The target is the bacterial 16S rRNA (guanine(966)-N(2))-methyltransferase RsmD.

Target sequence: MVRITGGSFKGRRLKGPRGRSLRPTSDMVRKAIFDVLGPEGAKGRRVLDLFAGSGALGFEALSRGAQEVVFVEKDKGAVDLIKQNIQALDVQERTRVFNLEAKKAIRVLAEKGLSFDLILVDPPYREERSSGTILREIMDKGLLPPGGIVVFEHPAPRAPSPPEGLSPIGVKRYGDTAVSFFIREA

Starting minibinder sequence: SPERRRARRKYREFLENFDPELMKFLEYFLSKFSPKDRKKVEKIIKEVMQKAVKEEMTHAEVQTELFKEFEKHIDPKHRILLILVIVLIMILVV

Here is the predicted structure of the unmutated complex.
């Protein structure tokens, strides 16, 4: 069970996989991410939740005032949970869901002419080795305009190396997990 | 509140003493301003941090105040760089 930590839905509980317990550090990491980004970090912004899972990061962004969140998730069961939570929060008009693998979704979103001011990347650990490829695709396909921010959650010892055009601006460590922040300057 | 007291400690630490290595990225981006604009940005940062300590401001209140003061005093052509500066400060204190 995931709890929204701030914004208009603060305290609301999201449906998660049956039998799964929520770890306190997950809620803490999510809160810390959006506390760093601040009131202006999500407010009015187009947000991409690229490895959405249950959608916790994307729903946090919605709660903190995101104009729109696009959820990308390849697992059908997780997509169904995201859709249930969209309905429970009554945010259908501010959300889109793609049941696609992340690299394919990047191409599809680019073909639609979409870009995002905030991109949230939390890949499963077994897919982390392709993290440099994901960041490169985001930049190559034009999904992140100047001033856009990428938030990348990863195992603490394995920070991704950003491609050209994407500047690292900090790393915060939370036990075995870390969050890297990147900005596109120009 | 405990949240406000913790934030005050972080802003006091920012003002009084900081690790030069942690400030490296902030200095890099501050160097992208003209010397005149850099002085204005640094003055705003210092004044907001001092206010944050005195008034026990939350991180959100500090971010809003920095944003407002930057928009008031710094050319809007620097908006992206100023957002970056705010995020860098928050990475240090949050």
């Amino acid at each position: 069970m995931v709890r929204i930590t701030g914004g208009s839905f603060k305290g609301r509980r999201l449906k998660g996989p049956r039998g799964r317990s929520l770890r306190p550090t997950s809620d803490m990491v999510r809160k810390a991410i959006f506390d760093v980004l601040g009131p202006e970090g999500a407010k009015g912004r187009r947000v991409l939740d690229l490895f959405a899972g249950s959608g916790a990061l994307g729903f946090e962004a919605l709660s903190r005032g995101a104009q729109e969140v696009v959820f990308v998730e390849k697992d059908k069961g997780a997509v169904d949970l995201i859709k249930q939570n969209i309905q429970a929060l009554d945010v259908q008009e501010r959300t889109r869901v793609f049941n696609l693998e992340a690299k394919k979704a990047i191409r599809v979103l680019a073909e639609k002419g979409l870009s995002f001011d905030l991109i949230l990347v939390d890949p499963p650990y077994r897919e982390e080795r392709s993290s440099g490829t994901i960041l490169r695709e985001i930049m190559d396909k034009g999904l992140l305009p100047p001033g856009g921010i990428v938030v990348f959650e990863h195992p603490a010892p394995r920070a991704p190396s950003p491609p050209e055009g994407l500047s690292p601006i900090g790393v915060k460590r939370y036990g075995d997990t870390a969050v890297s922040f990147f900005i596109r300057e120009a | 509140s405990p949240e406000r007291r913790r934030a005050r400690r972080k802003y006091r630490e920012f003002l009084e003493n900081f690790d030069p290595e942690l400030m490296k990225f902030l200095e890099y981006f501050l160097s992208k301003f003209s010397p005149k604009d850099r002085k204005k940005v640094e003055k705003i940062i210092k004044e907001v941090m001092q206010k944050a300590v005195k008034e026990e401001m939350t991180h959100a209140e500090v971010q809003t105040e920095l944003f407002k003061e930057f928009e008031k005093h710094i050319d809007p052509k620097h908006r992206i760089l100023l957002i970056l500066v705010i995020v860098l400060i928050m990475i240090l204190v949050v």

All structures and binding effects described here are computed, not measured.

## Variant 1: F29I

F29I shortens a side chain in binder helix 2 that rests against target E185. Carrying it, the binder is predicted to bind about as well as the starting design, which remains the baseline. I29 only grazes E185, so the ring's contact there seems to be worth little.

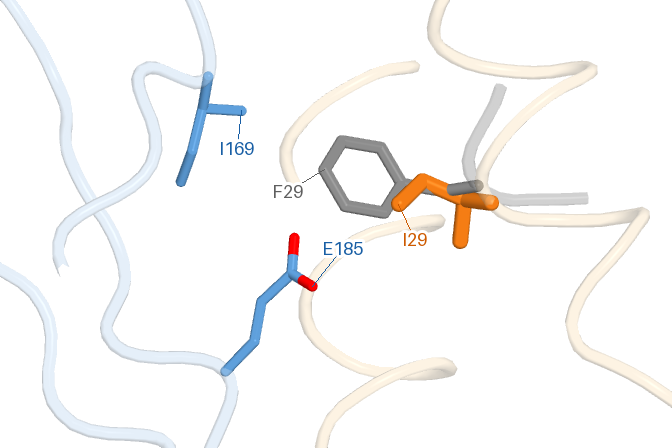
F29I, with the old side chain in gray, the new one in orange, and target I169 and E185 in blue. The close-ups each come from a single predicted structure, whose polar contacts are dashed; the description keeps to bonds found in a majority of the models.

## Variant 2: L84R and M90Y

Both replacements fall in binder helix 5, where L84 lies against target I183 and M90 against target V36. The complex is predicted to be looser than the baseline's, and neither is kept. The new side chains cannot be placed reliably. A charge beside I183 or a bulky ring beside V36 could each disturb hydrophobic packing.

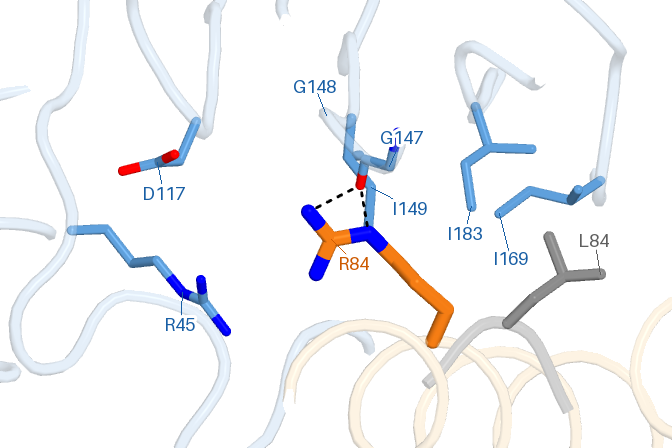
L84R, with target residues including I149, I169 and I183.

## Variant 3: F25Y and L88A

Binder F25, in helix 2, just brushes target P168, while binder L88, in helix 5, sits against target I169. For this variant, predicted binding improves greatly, and it becomes the baseline.

Y25 now lies along target P168, I169 and G170, and A88 hardly reaches I169. Binder V94 gains target A32, while binder F67 leaves target E40. The alanine may make room for the tyrosine to settle on the strand, but their contributions cannot be separated.

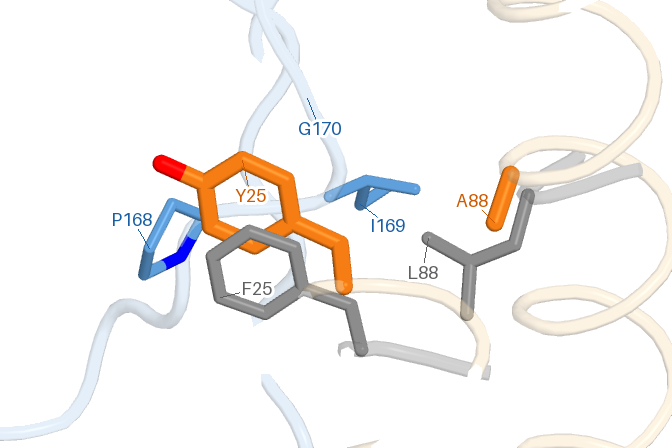
F25Y and L88A, with target P168, I169 and G170.

## Variant 4: F29I and V87D

Binder F29 and V87, the latter in helix 5, both now contact target I169. Relative to the baseline, this variant is expected to bind far worse, and it is dropped. No dependable bound geometry emerges. Since F29I is tolerated in the starting design, the likelier cause is the cost of burying an aspartate against a nonpolar strand.

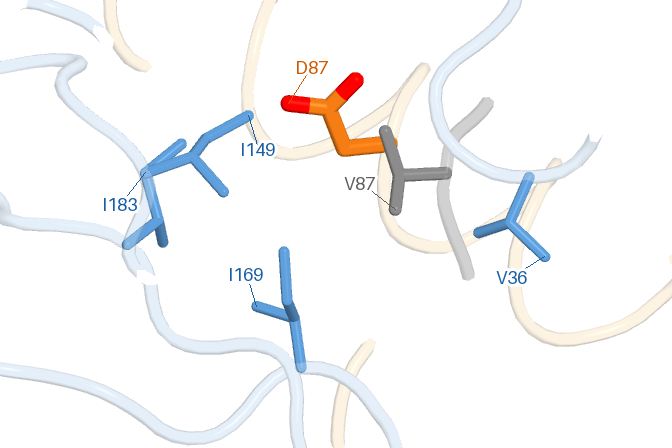
V87D, with target V36, I149, I169 and I183.

## Variant 5: T64W

Binder T64, in helix 4, makes only glancing contact with target P39. With tryptophan there, the binder is impaired in predicted binding, so threonine stays. W64 finds no lasting partner, binder A60 loses target P39, and binder V94 loses target D35. The large ring may shift the binder while offering nothing in return.

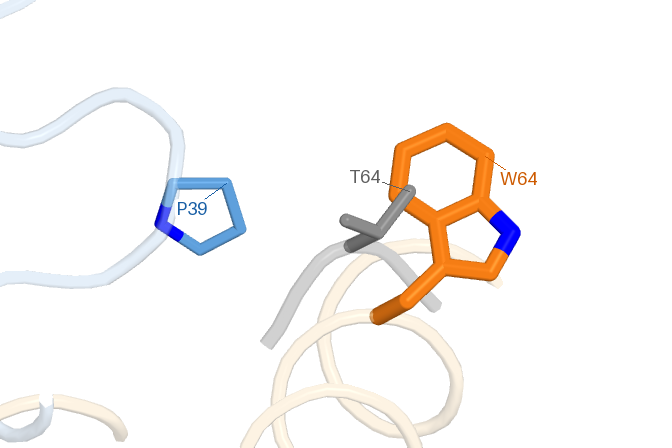
T64W, with target P39.

## Variant 6: Q63M

Binder Q63, in helix 4, hydrogen-bonds to the backbone of target D35 and V36. The complex bearing Q63M is computed to be looser, and the baseline stands. M63 leans on target G38 without those bonds, and the binder's A60 and V94 again lose target P39 and D35. Methionine's side chain cannot donate a hydrogen bond, which may matter at the end of this target helix.

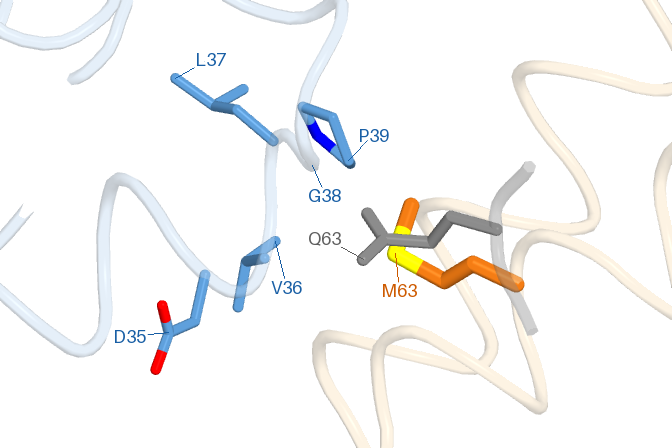
Q63M, with target D35 through P39.

## Variant 7: V94K

V94, the binder's C-terminal residue, nestles against A32, D35 and V36 on a target helix. For the V94K variant, predicted binding deteriorates sharply, and valine is retained. The lysine's position is uncertain. Although D35 offers an opposite charge, this patch seems to prefer a compact, nonpolar side chain.

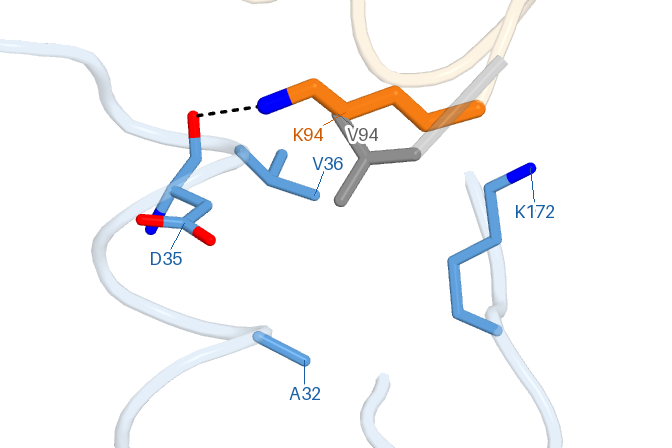
V94K, with target A32, D35, V36 and K172.

## Variant 8: F29Y and V94W

Binder F29 touches target I169, and binder V94 covers target A32, D35 and V36. Relative to the baseline, this variant is predicted to bind more weakly and is set aside.

Y29 hydrogen-bonds to the target P168 backbone and meets I169 and I183, while W94 keeps D35 and V36 but misses A32. Binder Y28 and F67 gain target E185 and E40, respectively, and binder A60 loses target P39. A poorer fit at the terminus may outweigh the gains, though neither replacement is tested alone.

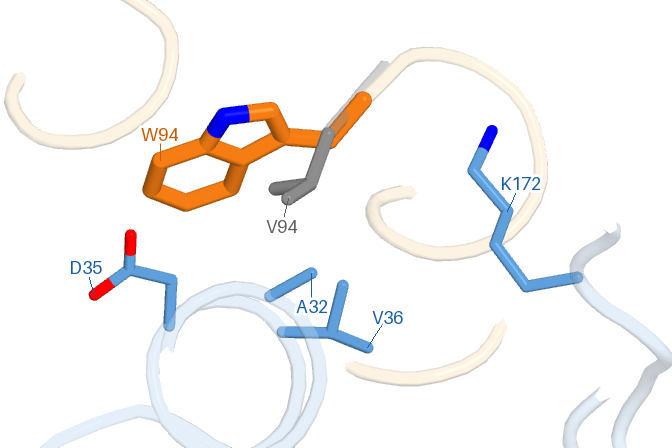
V94W, with target A32, D35, V36 and K172.

## Variant 9: L84M

Binder L84 now contacts target I169, I183 and E185. Carrying L84M, the binder is improved in predicted binding and becomes the baseline. M84 keeps I183 and E185, binder I80 gains target P146 and I183, and binder Q63 moves a backbone hydrogen bond from target V36 to G38. Removing leucine's branch may let helix 5 seat more comfortably.

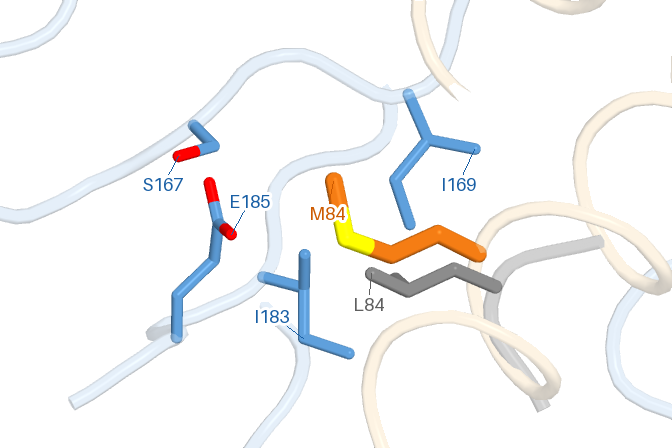
L84M, with target S167, I169, I183 and E185.

## Variant 10: M84A

M84A trims the binder methionine lying on target I183 and E185 to a methyl group. The complex is expected to be tighter than the baseline's, and alanine is carried forward. A84 touches only I183, but binder Y28 now hydrogen-bonds to E185, and binder F29 reaches target S167 and P168. Less bulk here plausibly lets helix 2 approach the strand.

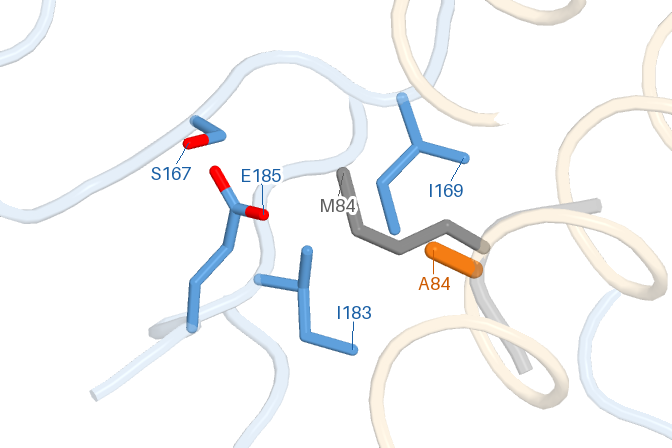
M84A, with target S167, I169, I183 and E185.

## Variant 11: Q63M and I80V

Binder Q63 bonds to the backbone of target D35 and G38 and touches P39. Binder I80, in helix 5, spans target P146, G147, I183 and E185. With both replaced, computed binding stays about the same, and the baseline is kept.

M63 trades hydrogen bonds for packing along target V36, L37 and G38, while V80 gives up P146. This broader methionine contact may explain why the earlier Q63M penalty is not apparent, although I80V could also compensate.

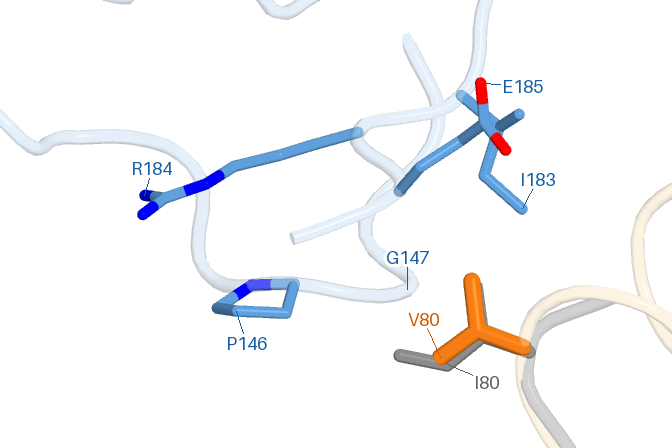
I80V, with target P146, G147, I183, R184 and E185.

## Variant 12: F29Y and L81I

Binder F29 lies across target S167, P168, I169, I183 and E185, while binder L81, in helix 5, skims E185. Relative to the baseline, this variant is predicted to bind about the same and is not adopted. Y29 hydrogen-bonds to the P168 backbone but packs against only P168 and I183, and I81 has no persistent contact. The new bond may simply offset the lost packing.

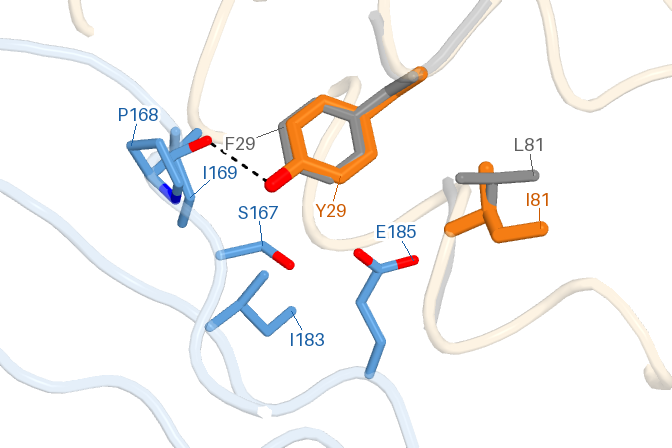
F29Y and L81I, with target S167, P168, I169, I183 and E185.

## Variant 13: Q63K and A88I

Binder Q63 engages P39 and the backbone of D35 and G38 on the target, while binder A88 scarcely reaches target I169. Carrying both replacements, the binder is expected to bind more weakly, and neither is kept.

K63 bonds to the target L37 backbone and rests on L37 and G38. I88 meets I169, but binder I91 loses that residue, and binder F29 loses target S167 and P168. Renewed bulk at binder position 88 may push its neighbours off the strand, though the lysine could share the blame.

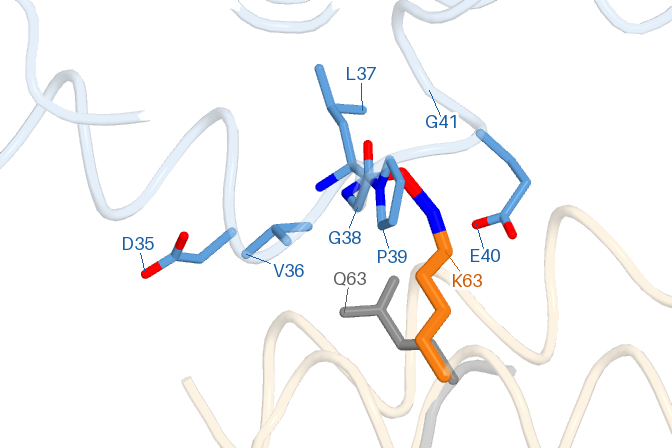
Q63K, with target D35 through G41.

## Variant 14: Y28F and L92K

Binder Y28, in helix 2, hydrogen-bonds to target E185, and binder L92, in helix 5, lightly brushes target K172. The complex bearing both replacements is modelled to be about as tight as the baseline's, so neither is carried forward. Lacking the hydroxyl, F28 only grazes target S167 and E185. K92 makes a backbone hydrogen bond to K172, and binder I91 loses target V36. These changes may be minor or may cancel.

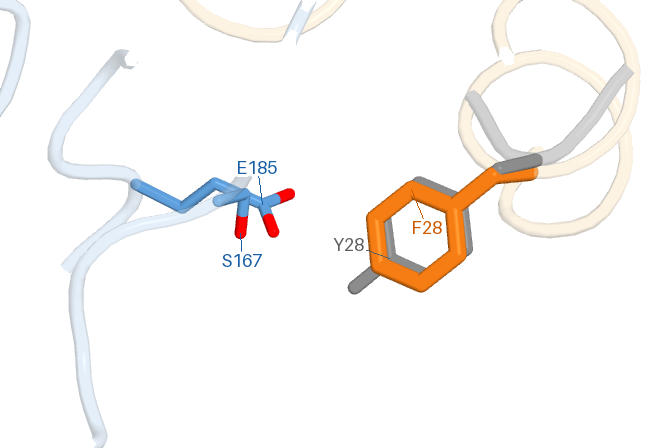
Y28F, with target S167 and E185.

## Variant 15: L92K

Here binder L92, at the fringe of target K172, is replaced alone. Predicted binding persists essentially unchanged, and the baseline holds. The backbone bond to K172 reappears, and target V36 loses binder I91 but gains a backbone hydrogen bond from binder Q63. With L92K about neutral by itself, the previous variant suggests that the Y28 hydroxyl also adds little.

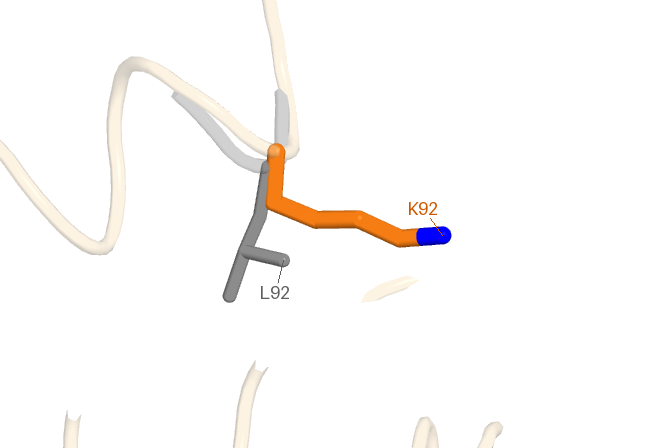
L92K, with no target residue near enough to be drawn.

## Variant 16: V87I

V87I adds a carbon to the binder side chain facing target I169. Relative to the baseline, the variant is expected to bind about the same, and valine stays. I87 retains I169 and also reaches target I149. The site appears to accept either branched hydrophobic residue without rewarding the extra reach.

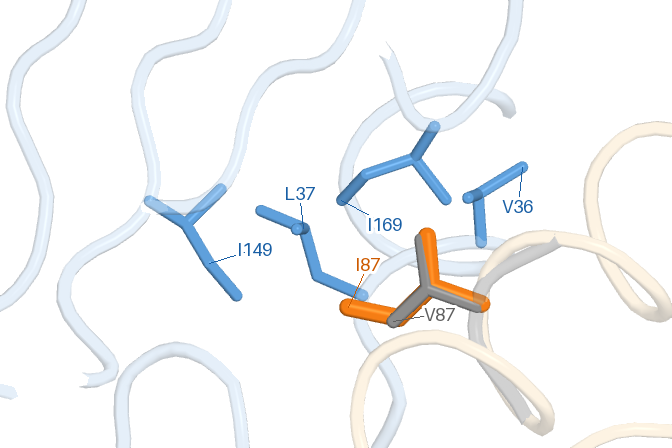
V87I, with target V36, L37, I149 and I169.

## Variant 17: F18P and Q63W

Binder F18 sits in a loop with no stable target contact, while binder Q63 bonds to the backbone of target D35 and G38 and touches P39. Carrying F18P and Q63W, the binder is improved in predicted binding and becomes the baseline.

W63 hydrogen-bonds to the backbone of target V36 and L37 and lies over L37, G38 and P39. P18, like F18, has no stable partner, and binder I83 loses target I183. The indole offers both a donor and a broad packing face, a plausible source of the gain, but proline may also help by stiffening the loop.

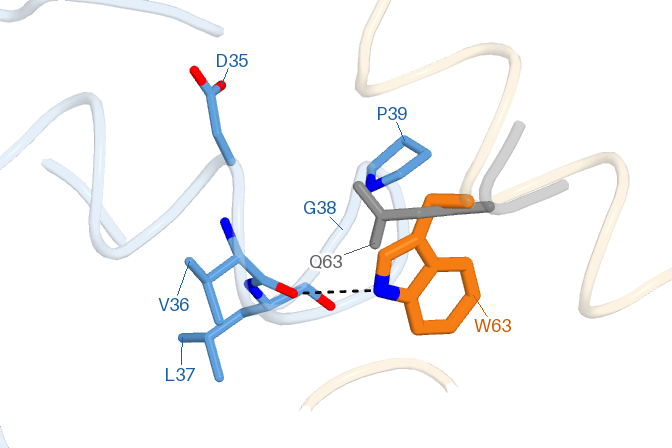
Q63W, with target D35 through P39.

## The resulting design

Variant 17 is the best overall, differing from the start by F18P, F25Y, Q63W, L84A and L88A. It is predicted to bind far better than the starting design, with a confidently modelled interface.

Its sequence: SPERRRARRKYREFLENPDPELMKYLEYFLSKFSPKDRKKVEKIIKEVMQKAVKEEMTHAEVWTELFKEFEKHIDPKHRILLIAVIVAIMILVV

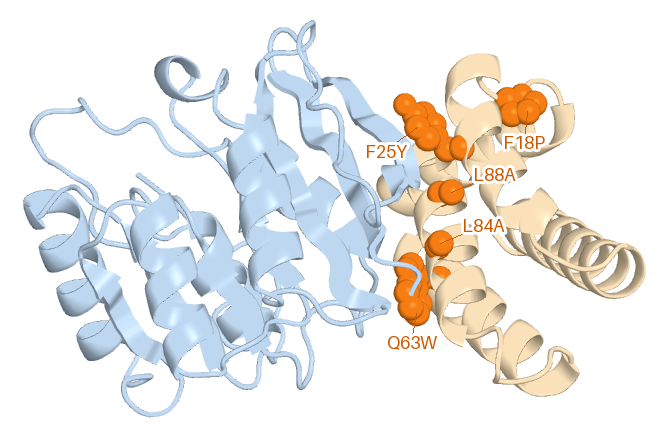
The whole complex, with the target in pale blue, the binder in pale orange, and side chains that differ from the start as orange spheres.

## What RsmD wants from a binder

The predictions favor a largely nonpolar face on helix 5. Binder I80 and V87 cover the target surface around I183 and I169, M90 meets target V36, and I91 bridges V36 and the sheet, with a backbone hydrogen bond to target K172. Alanine is favored at binder position 84 and, together with Y25, at 88. These small residues seem to leave room for binder Y25 and F29 along the target strand around P168.

At binder position 63, the predictions lean toward an uncharged side chain that both packs and hydrogen-bonds to the target backbone, with tryptophan, accompanied by P18, doing best. At 94 they favor compact valine. Binder K32 forms a salt bridge with target E185, though its value is untested, while binder positions 28, 29, 81 and 92 appear tolerant of the replacements tried.

The predictions argue against lysine at binder position 94 and tryptophan at 64. Less directly, paired replacements warn against charge at 63, 84 or 87 and added bulk at 88, 90 or 94. An extra contact often brings no predicted gain, so each side chain is best judged by how well it lets its neighbours fit too.